User: What surface does this nanobody cover on its target, a bacterial HTH hxlR-type domain-containing protein?

Target: MENTTLRKTKDFTPGNCPVVYCMNIIGGKWKPSIIHMIRTDRNRYSILLKNITEISKQTLTNQLRELEADGIIERIIYPEIPPRVEYKITPYGSTLLPIIDSMYQWGRQNMELDKKSYCDEK

Starting nanobody: QVQLVESGGGLVQPGGSLRLSCAASGFTDNDDDMIWVRQAPGKGPEWIAYIDYRSTIYRDDSTKGRFTISRDNAKNTLYLQMTSLKPEDTALYYCARFDEEDSEIYYRGPGTQVTVSS

Folding the sequences together gives this model.
Amino acid sequence: MENTTLRKTKDFTPGNCPVVYCMNIIGGKWKPSIIHMIRTDRNRYSILLKNITEISKQTLTNQLRELEADGIIERIIYPEIPPRVEYKITPYGSTLLPIIDSMYQWGRQNMELDKKSYCDEK
Amino acid sequence: QVQLVESGGGLVQPGGSLRLSCAASGFTDNDDDMIWVRQAPGKGPEWIAYIDYRSTIYRDDSTKGRFTISRDNAKNTLYLQMTSLKPEDTALYYCARFDEEDSEIYYRGPGTQVTVSS
């Protein structure tokens, strides 16, 4: 059964903390890396599913739908047969990119050396 | 077993209207993206309209304003409302479920014939 609960990200802001608000949008294991990959032109569902190690189809679909509902990404449908679907970062979503970059830089500085990552491509 | 079955086609005079239906059964996920395609004799398939999981509608400009896609998730049914029909709209119309993967339309129906002739 699909999770049909509408996201209530705006409803969970204890103490009116802006950091919690930001985490409501980009929090979790997957959303920052999904945003990073879409920004670097790995922006089709099949590419995301293939490259993000251990993500399930259901999880990826839910994450993309939440990012779209929060206005961070948009779908672009090209009128081909079969249709070609791409995701793009919105102008609003682009304001998060410095945060994503900081997460990447910090992770690189603190991870073990010589580990290849799906986040390293393009 | 999964199935898509179109209905509502037929013979109609120019300027007329038709409402096509696509009944879906056997699918475990009822909010996938869906599409209407048509194919006229001797021509390649033509993309008509697309509806995504949020019910956002995307259309090719060639039928702009005359064809309206909609979905009733409770009935598991996709619709195409066609108005101001022209002879060049004569084609086999079919629906399909589209996986966001880039390979192929997952499932399609056998189609329903629309013939616009005076």
């Amino acid at each position: 059964m699909e999770n049909t609960t509408l996201r209530k990200t705006k409803d969970f802001t204890p103490g009116n903390c802006p950091v919690v608000y930001c985490m409501n949008i980009i929090g979790g294991k997957w959303k920052p890396s999904i945003i990073h990959m879409i920004r670097t032109d790995r922006n089709r569902y099949s590419i995301l599913l293939k490259n993000i190690t251990e993500i399930s189809k259901q999880t990826l679909t839910n994450q993309l739908r939440e990012l779209e509902a929060d206005g961070i990404i948009e779908r672009i449908i090209y009128p081909e047969i079969p249709p070609r679907v791409e995701y793009k970062i919105t102008p609003y979503g682009s304001t998060l990119l410095p945060i994503i970059d900081s997460m990447y830089q910090w992770g690189r500085q603190n991870m073990e050396l010589d580990k290849k990552s799906y986040c390293d491509e393009k | 077993q999964v199935q898509l079955v179109e209905s509502g086609g037929g013979l109609v005079q120019p300027g007329g209207s038709l409402r096509l239906s696509c009944a879906a059964s056997g699918f475990t996920d009822n909010d996938d993206d869906m599409i209407w395609v048509r194919q006229a004799p001797g021509k390649g398939p033509e993309w008509i309209a697309y509806i995504d999981y949020r019910s956002t509608i995307y259309r090719d400009d060639s039928t702009k304003g005359r064809f309206t896609i909609s979905r009733d998730n409770a009935k598991n049914t996709l619709y195409l409302q066609m108005t101001s029909l022209k002879p060049e709209d004569t084609a086999l119309y079919y629906c399909a479920r589209f996986d966001e993967e880039d390979s192929e339309i997952y499932y399609r129906g056998p189609g329903t014939q629309v013939t616009v002739s005076s």

Expert: It covers a hydrophobic patch of strands and loop, formed by target I77, P79, I81, P83 and V85, and a polar area containing Y45, K57, R65, E68, R75 and Y87. Numbering runs sequentially along each chain, without an antibody scheme. Every structure and binding outcome discussed here is computed, not measured.

User: What does Y to I at binder position 50 do?

Expert: It gives a predicted gain and becomes the template, the design that further mutants build on and are compared with. This CDR2 residue still meets target I77 and P83 and adds P79, whose backbone now hydrogen-bonds to binder W47. A compact hydrophobe may fit this patch more closely.

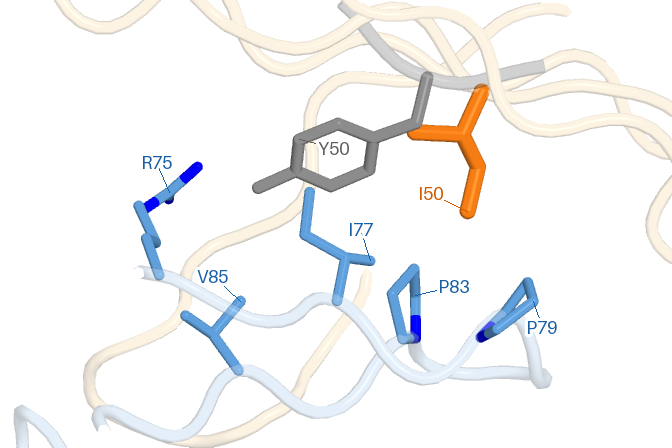
Y to I at position 50, old side chain gray and new orange, with target I77, P79 and P83 in blue. Only one of the repeated predictions is pictured each time, with dashes for its possible hydrogen bonds; only those that persist from model to model count as bonds in the text.

User: And S to N at position 103?

Expert: The ranking is essentially unchanged, so the template stays. Both small polar side chains only graze target P82 and P83.

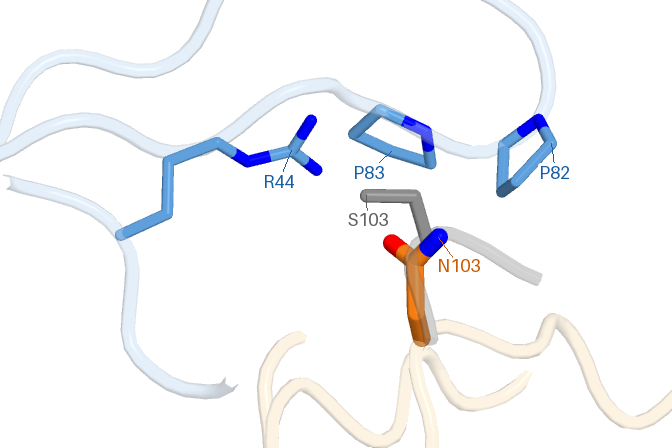
S to N at position 103, near target R44, P82 and P83.

User: What about F to S at position 98?

Expert: The mutant ranks lower. In CDR3, F98 rests against target I77 and P83, whereas serine scarcely reaches P83. Binder E100 also loses target Y45, R75 and Y87, suggesting that the ring helps position the loop.

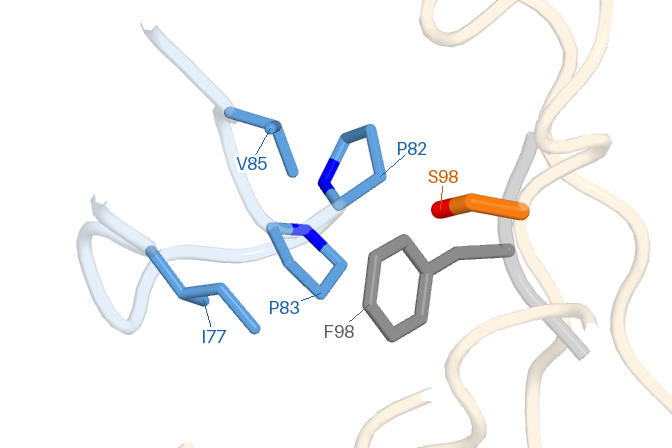
F to S at position 98, with target I77, P83 and V85.

User: Take Y to F at position 58, F to V at 98 and I to L at 105.

Expert: Predicted affinity falls. V98 keeps target P83 but gives up I77. Binder position 58 still contacts target I77, and 105 still has no stable partner, so the smaller side chain at 98 is the likeliest cause.

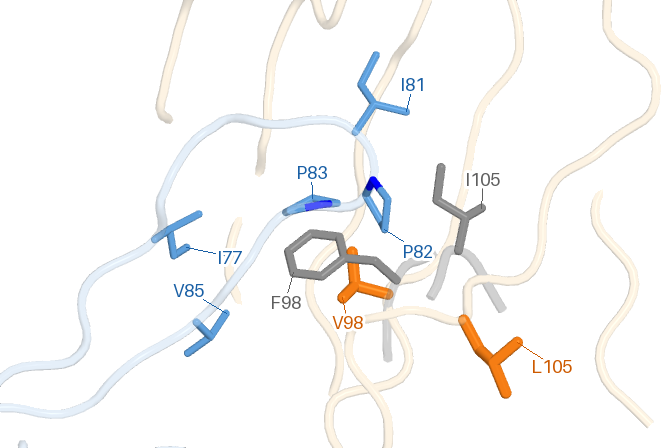
F to V at position 98 and I to L at 105, with target I77, P82 and P83.

User: How about N to E at position 30, D to W at 52, Y to E at 53 and E to M at 101?

Expert: This scores below the template, and the binder shifts. E53 lacks the tyrosine's packing around target R65 and R75 and its hydrogen bond to E68, which may repel the new acid. W52 trades target I77 for R65 and R75, M101 cannot keep the salt bridge to target K57, and position 30 stays unengaged. No single cause is isolated.

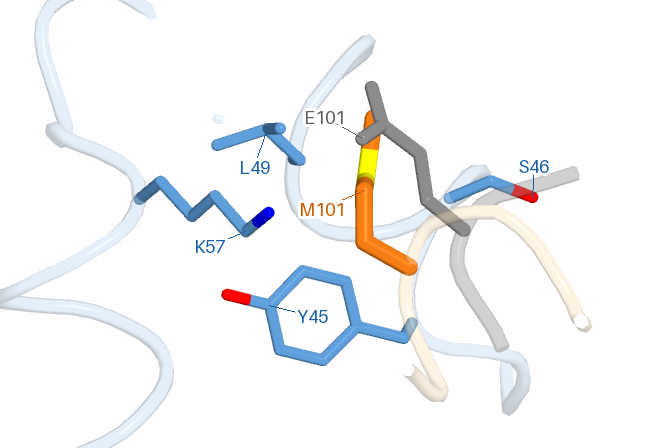
E to M at position 101, with target Y45, L49 and K57.

User: What of D to T at position 52, Y to F at 58, S to N at 103 and I to L at 105?

Expert: Predicted affinity rises, and all four enter the template. F58 adds target I76 to its I77 contact, and L105 now lies against target P82 and P83, plausibly extending hydrophobic coverage. T52 loosens its contact with target I77, and N103 remains peripheral. The credit cannot be divided, but seeing F58 and L105 here strengthens the earlier suspicion of V98.

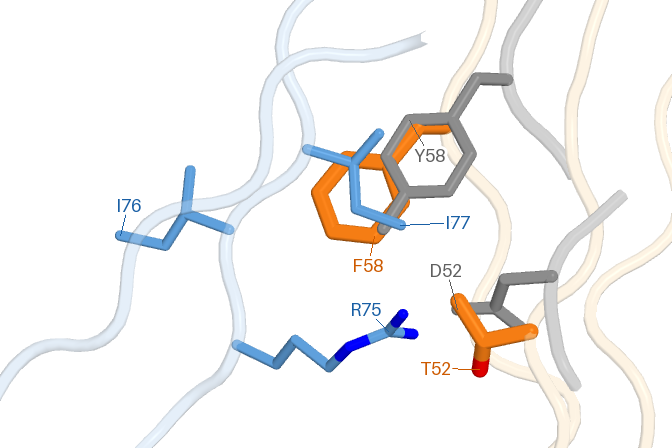
Y to F at position 58 and D to T at 52, with target R75, I76 and I77.

User: And D to Y at position 32, R to S at 54 and T to K at 56?

Expert: The mutant ranks higher and becomes the template. The salt bridge to target E68 passes from binder R54 to K56, at a previously unengaged position, while Y32 makes no lasting contact. Exchanging one bridge for another does not clearly explain the gain.

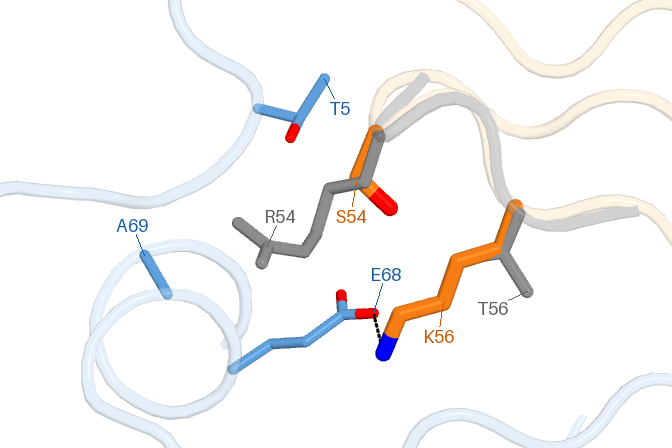
R to S at position 54 and T to K at 56, with target E68 and A69.

User: What follows from Y to W at position 53, F to D at 58 and E to N at 101?

Expert: A predicted loss. W53 keeps target R65 but loses R75 and the E68 hydrogen bond. Charged D58 largely leaves the nonpolar target I76 and I77, and the shorter N101 holds target Y45 without K57 or T61. Each could contribute.

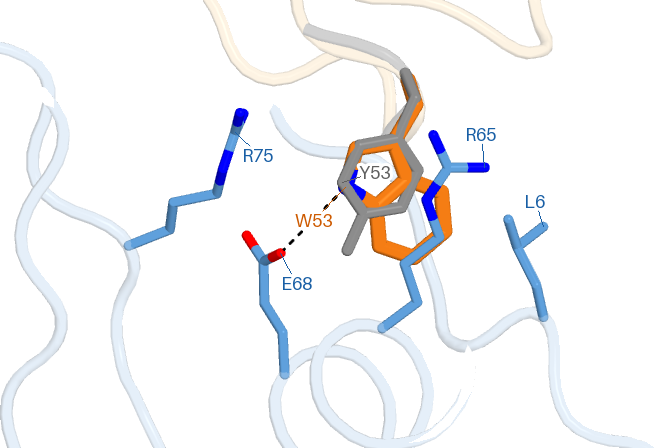
Y to W at position 53, with target R65, E68 and R75.

User: Consider K to R at position 56, F to S at 98, N to Y at 103 and L to W at 105.

Expert: It ranks far lower. The binder moves, R56 pairs with target E74 instead of E68, and S98 loses target P82, P83 and V85. Binder Y103 and W105 cover those residues but apparently cannot compensate, and E100 loses its bridge to target R75.

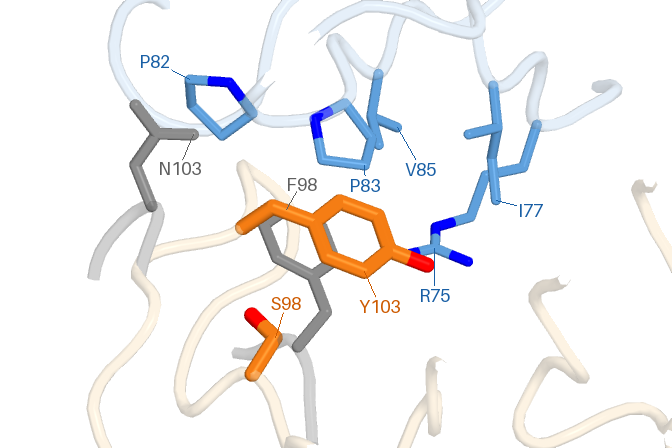
N to Y at position 103 and F to S at 98, with target I77, P83 and V85.

User: What about D to Y at position 31, I to V at 50, S to M at 54 and D to I at 102?

Expert: The predicted effect is strongly negative. Y31 and M54 add packing against target R65 and E68, and V50 retains target I77. However, I102 drops the salt bridge to target K57, which also loses binder E101. Leaving that lysine unpaired may be costly, though the contacts do not fully explain so large a fall.

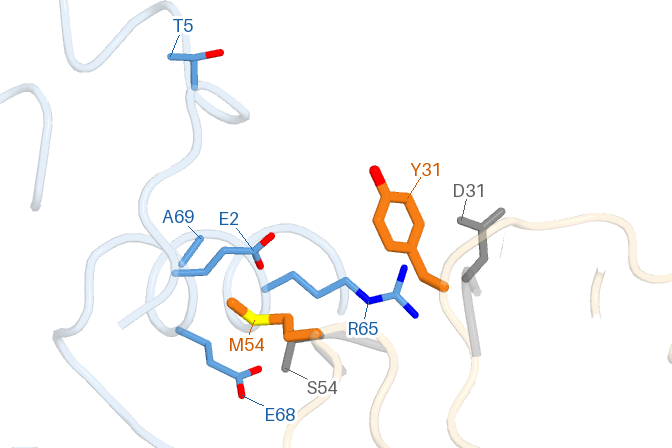
D to Y at position 31 and S to M at 54, with target R65 and E68.

User: And Y to E at position 53, S to T at 55 and D to W at 102?

Expert: This scores far below the template, and the binder cannot be placed reliably enough to read new contacts. Binder S55 has no regular partner in the template, so the likelier causes are removing Y53 from target R65, E68 and R75, and D102 from target K57.

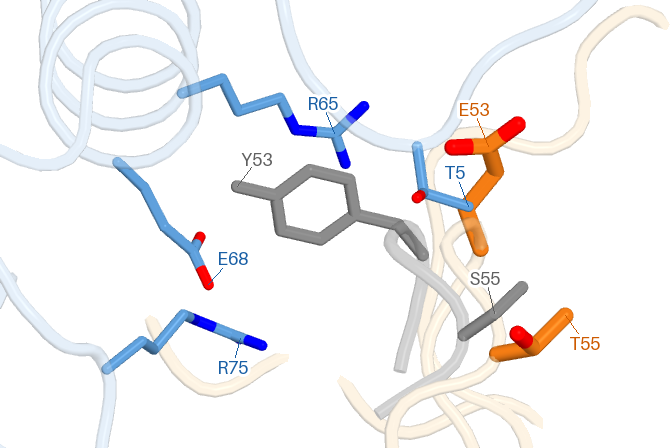
Y to E at position 53 and S to T at 55, overlaid on the template's pose, with target R65, E68 and R75.

User: How do D to E at position 31, E to F at 100 and E to M at 101 fare?

Expert: Predicted affinity falls sharply, with a change of pose. E31 gains a salt bridge to target R65, but F100 forfeits the bonds to target R75 and Y87, and M101 the one to target T61. Binder D102 also loses its bridge to target K57. Hydrophobic side chains seem poorly matched to this polar area.

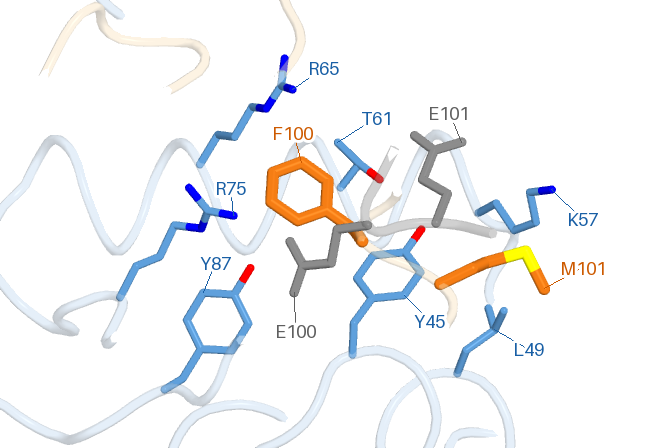
E to F at position 100 and E to M at 101, with target Y45, K57, R75 and Y87.

User: Take Y to R at position 53, F to H at 58 and E to P at 100.

Expert: The predicted loss is large, and no dependable pose emerges. Arginine might be repelled by target R65 and R75, histidine may suit target I76 and I77 less well, and proline cannot reproduce the polar bonds of binder E100.

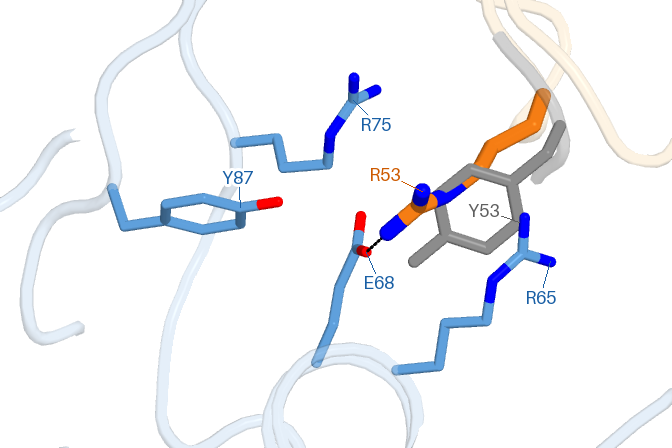
Y to R at position 53, with target R65, E68 and R75.

User: What of I to Y at position 50, T to S at 52, S to R at 54 and F to V at 98?

Expert: It ranks lower. Y50 adds target P83 and R54 meets target E68 and A69, while S52 slips out of contact. V98 loses target P82 and V85, and binder E100 parts from target Y87, again suggesting a supporting role for binder F98.

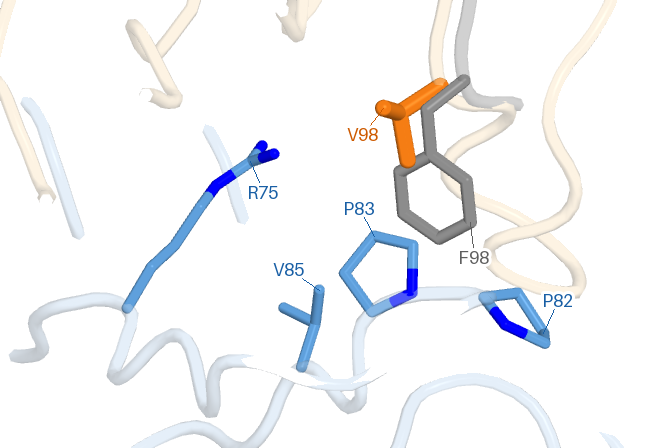
F to V at position 98, with target P82, P83 and V85.

User: And I to Y at position 50, F to Y at 58 and F to V at 98?

Expert: The predicted effect is negative. Y50 adds target P83, and Y58 exchanges target I76 for a hydrogen bond to the R75 backbone. V98 retains only target P83, and binder E100 loses target V85 and Y87. Valine is a recurring suspect, though it is not isolated.

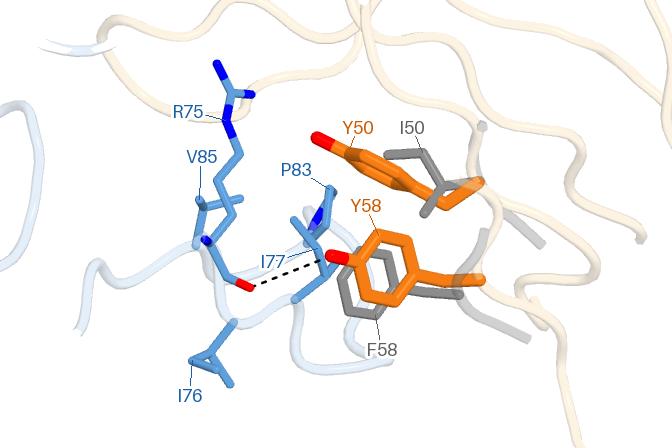
F to Y at position 58 and I to Y at 50, with target R75, I77 and P83.

User: How about S to R at position 54, K to T at 56, F to Y at 58 and N to S at 103?

Expert: It scores about level with the template, which is kept. R54 takes over the bridge to target E68 from K56, Y58 trades target I76 for P79 and a bond to the I77 backbone, and S103 stays marginal. Either placement of the positive charge appears workable.

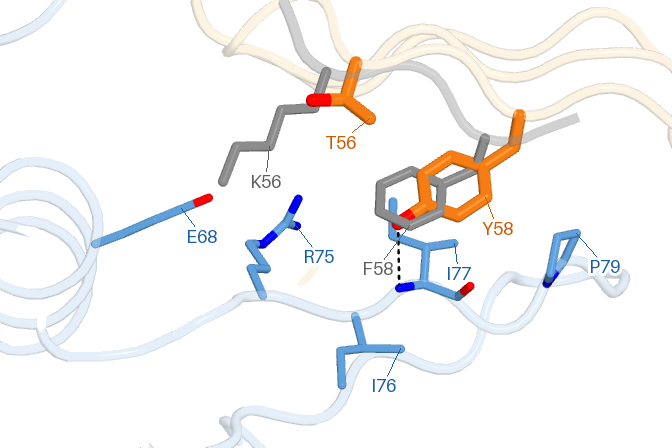
F to Y at position 58 and K to T at 56, with target E68, I77 and P79.

User: What does E to D at position 101 do?

Expert: Predicted affinity falls. Aspartate keeps target Y45 and forms a salt bridge with K57, but lacks the hydrogen bond to T61. Since the charge is unchanged, glutamate's extra reach probably matters.

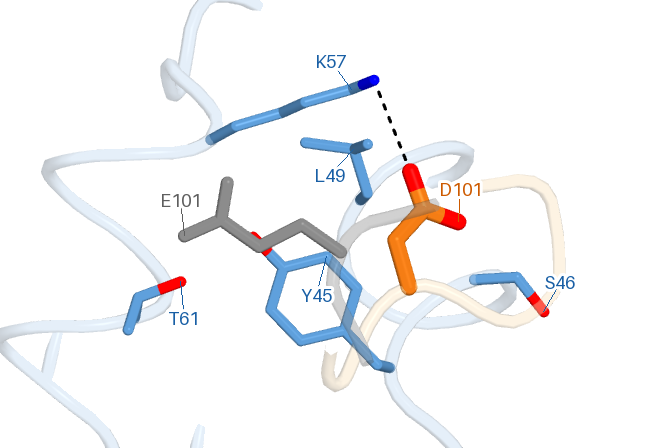
E to D at position 101, with target Y45, K57 and T61.

User: And E to I at position 100?

Expert: That mutant scores below the template. Isoleucine preserves the packing with target Y45, V85 and Y87, but loses the R75 salt bridge and Y87 hydrogen bond. This points to the value of the carboxylate itself.

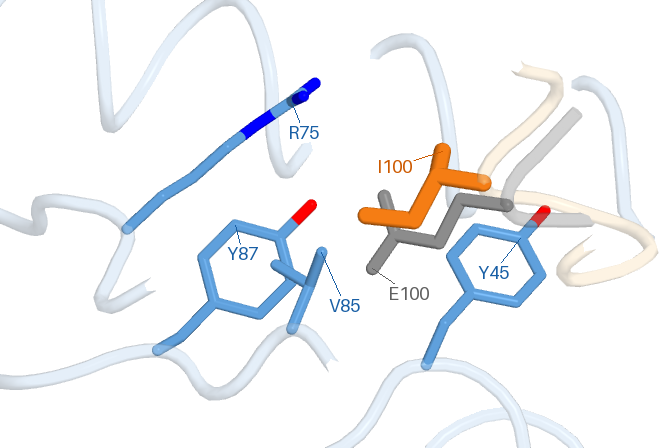
E to I at position 100, with target Y45, R75, V85 and Y87.

User: Which design is best overall?

Expert: The template carrying Y32, I50, T52, S54, K56, F58, N103 and L105. It ranks far higher than the start, with moderate confidence in its predicted interface.

Its sequence: QVQLVESGGGLVQPGGSLRLSCAASGFTDNDYDMIWVRQAPGKGPEWIAIITYSSKIFRDDSTKGRFTISRDNAKNTLYLQMTSLKPEDTALYYCARFDEEDNELYYRGPGTQVTVSS

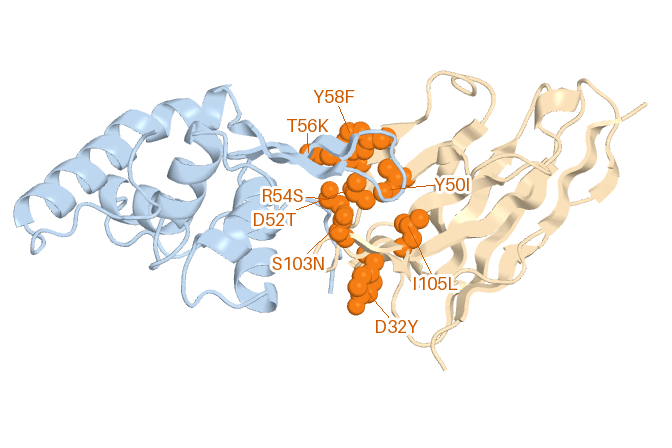
The whole final complex, target pale blue and binder pale orange, with side chains that differ from the start as orange spheres.

User: What does this target want from a binder?

Expert: Over the target's hydrophobic patch, from I76 to V85, the predictions favor nonpolar binder residues: phenylalanine at 98, isoleucine rather than tyrosine at 50 and an aromatic ring at 58, alongside I35, P45 and W47.

Across the polar area they favor matched charges and hydrogen bonds. Binder D33 and E100 pair with target R75, E101 reaches target T61, and D102 pairs with target K57. Target E68 takes a hydrogen bond from binder Y53 and a salt bridge from a basic residue at 54 or 56.

They disfavor shrinking binder F98, shortening E101 or replacing E100 with a hydrophobe. Replacing Y53 or D102 also looks unfavorable, though that evidence comes only from combined substitutions.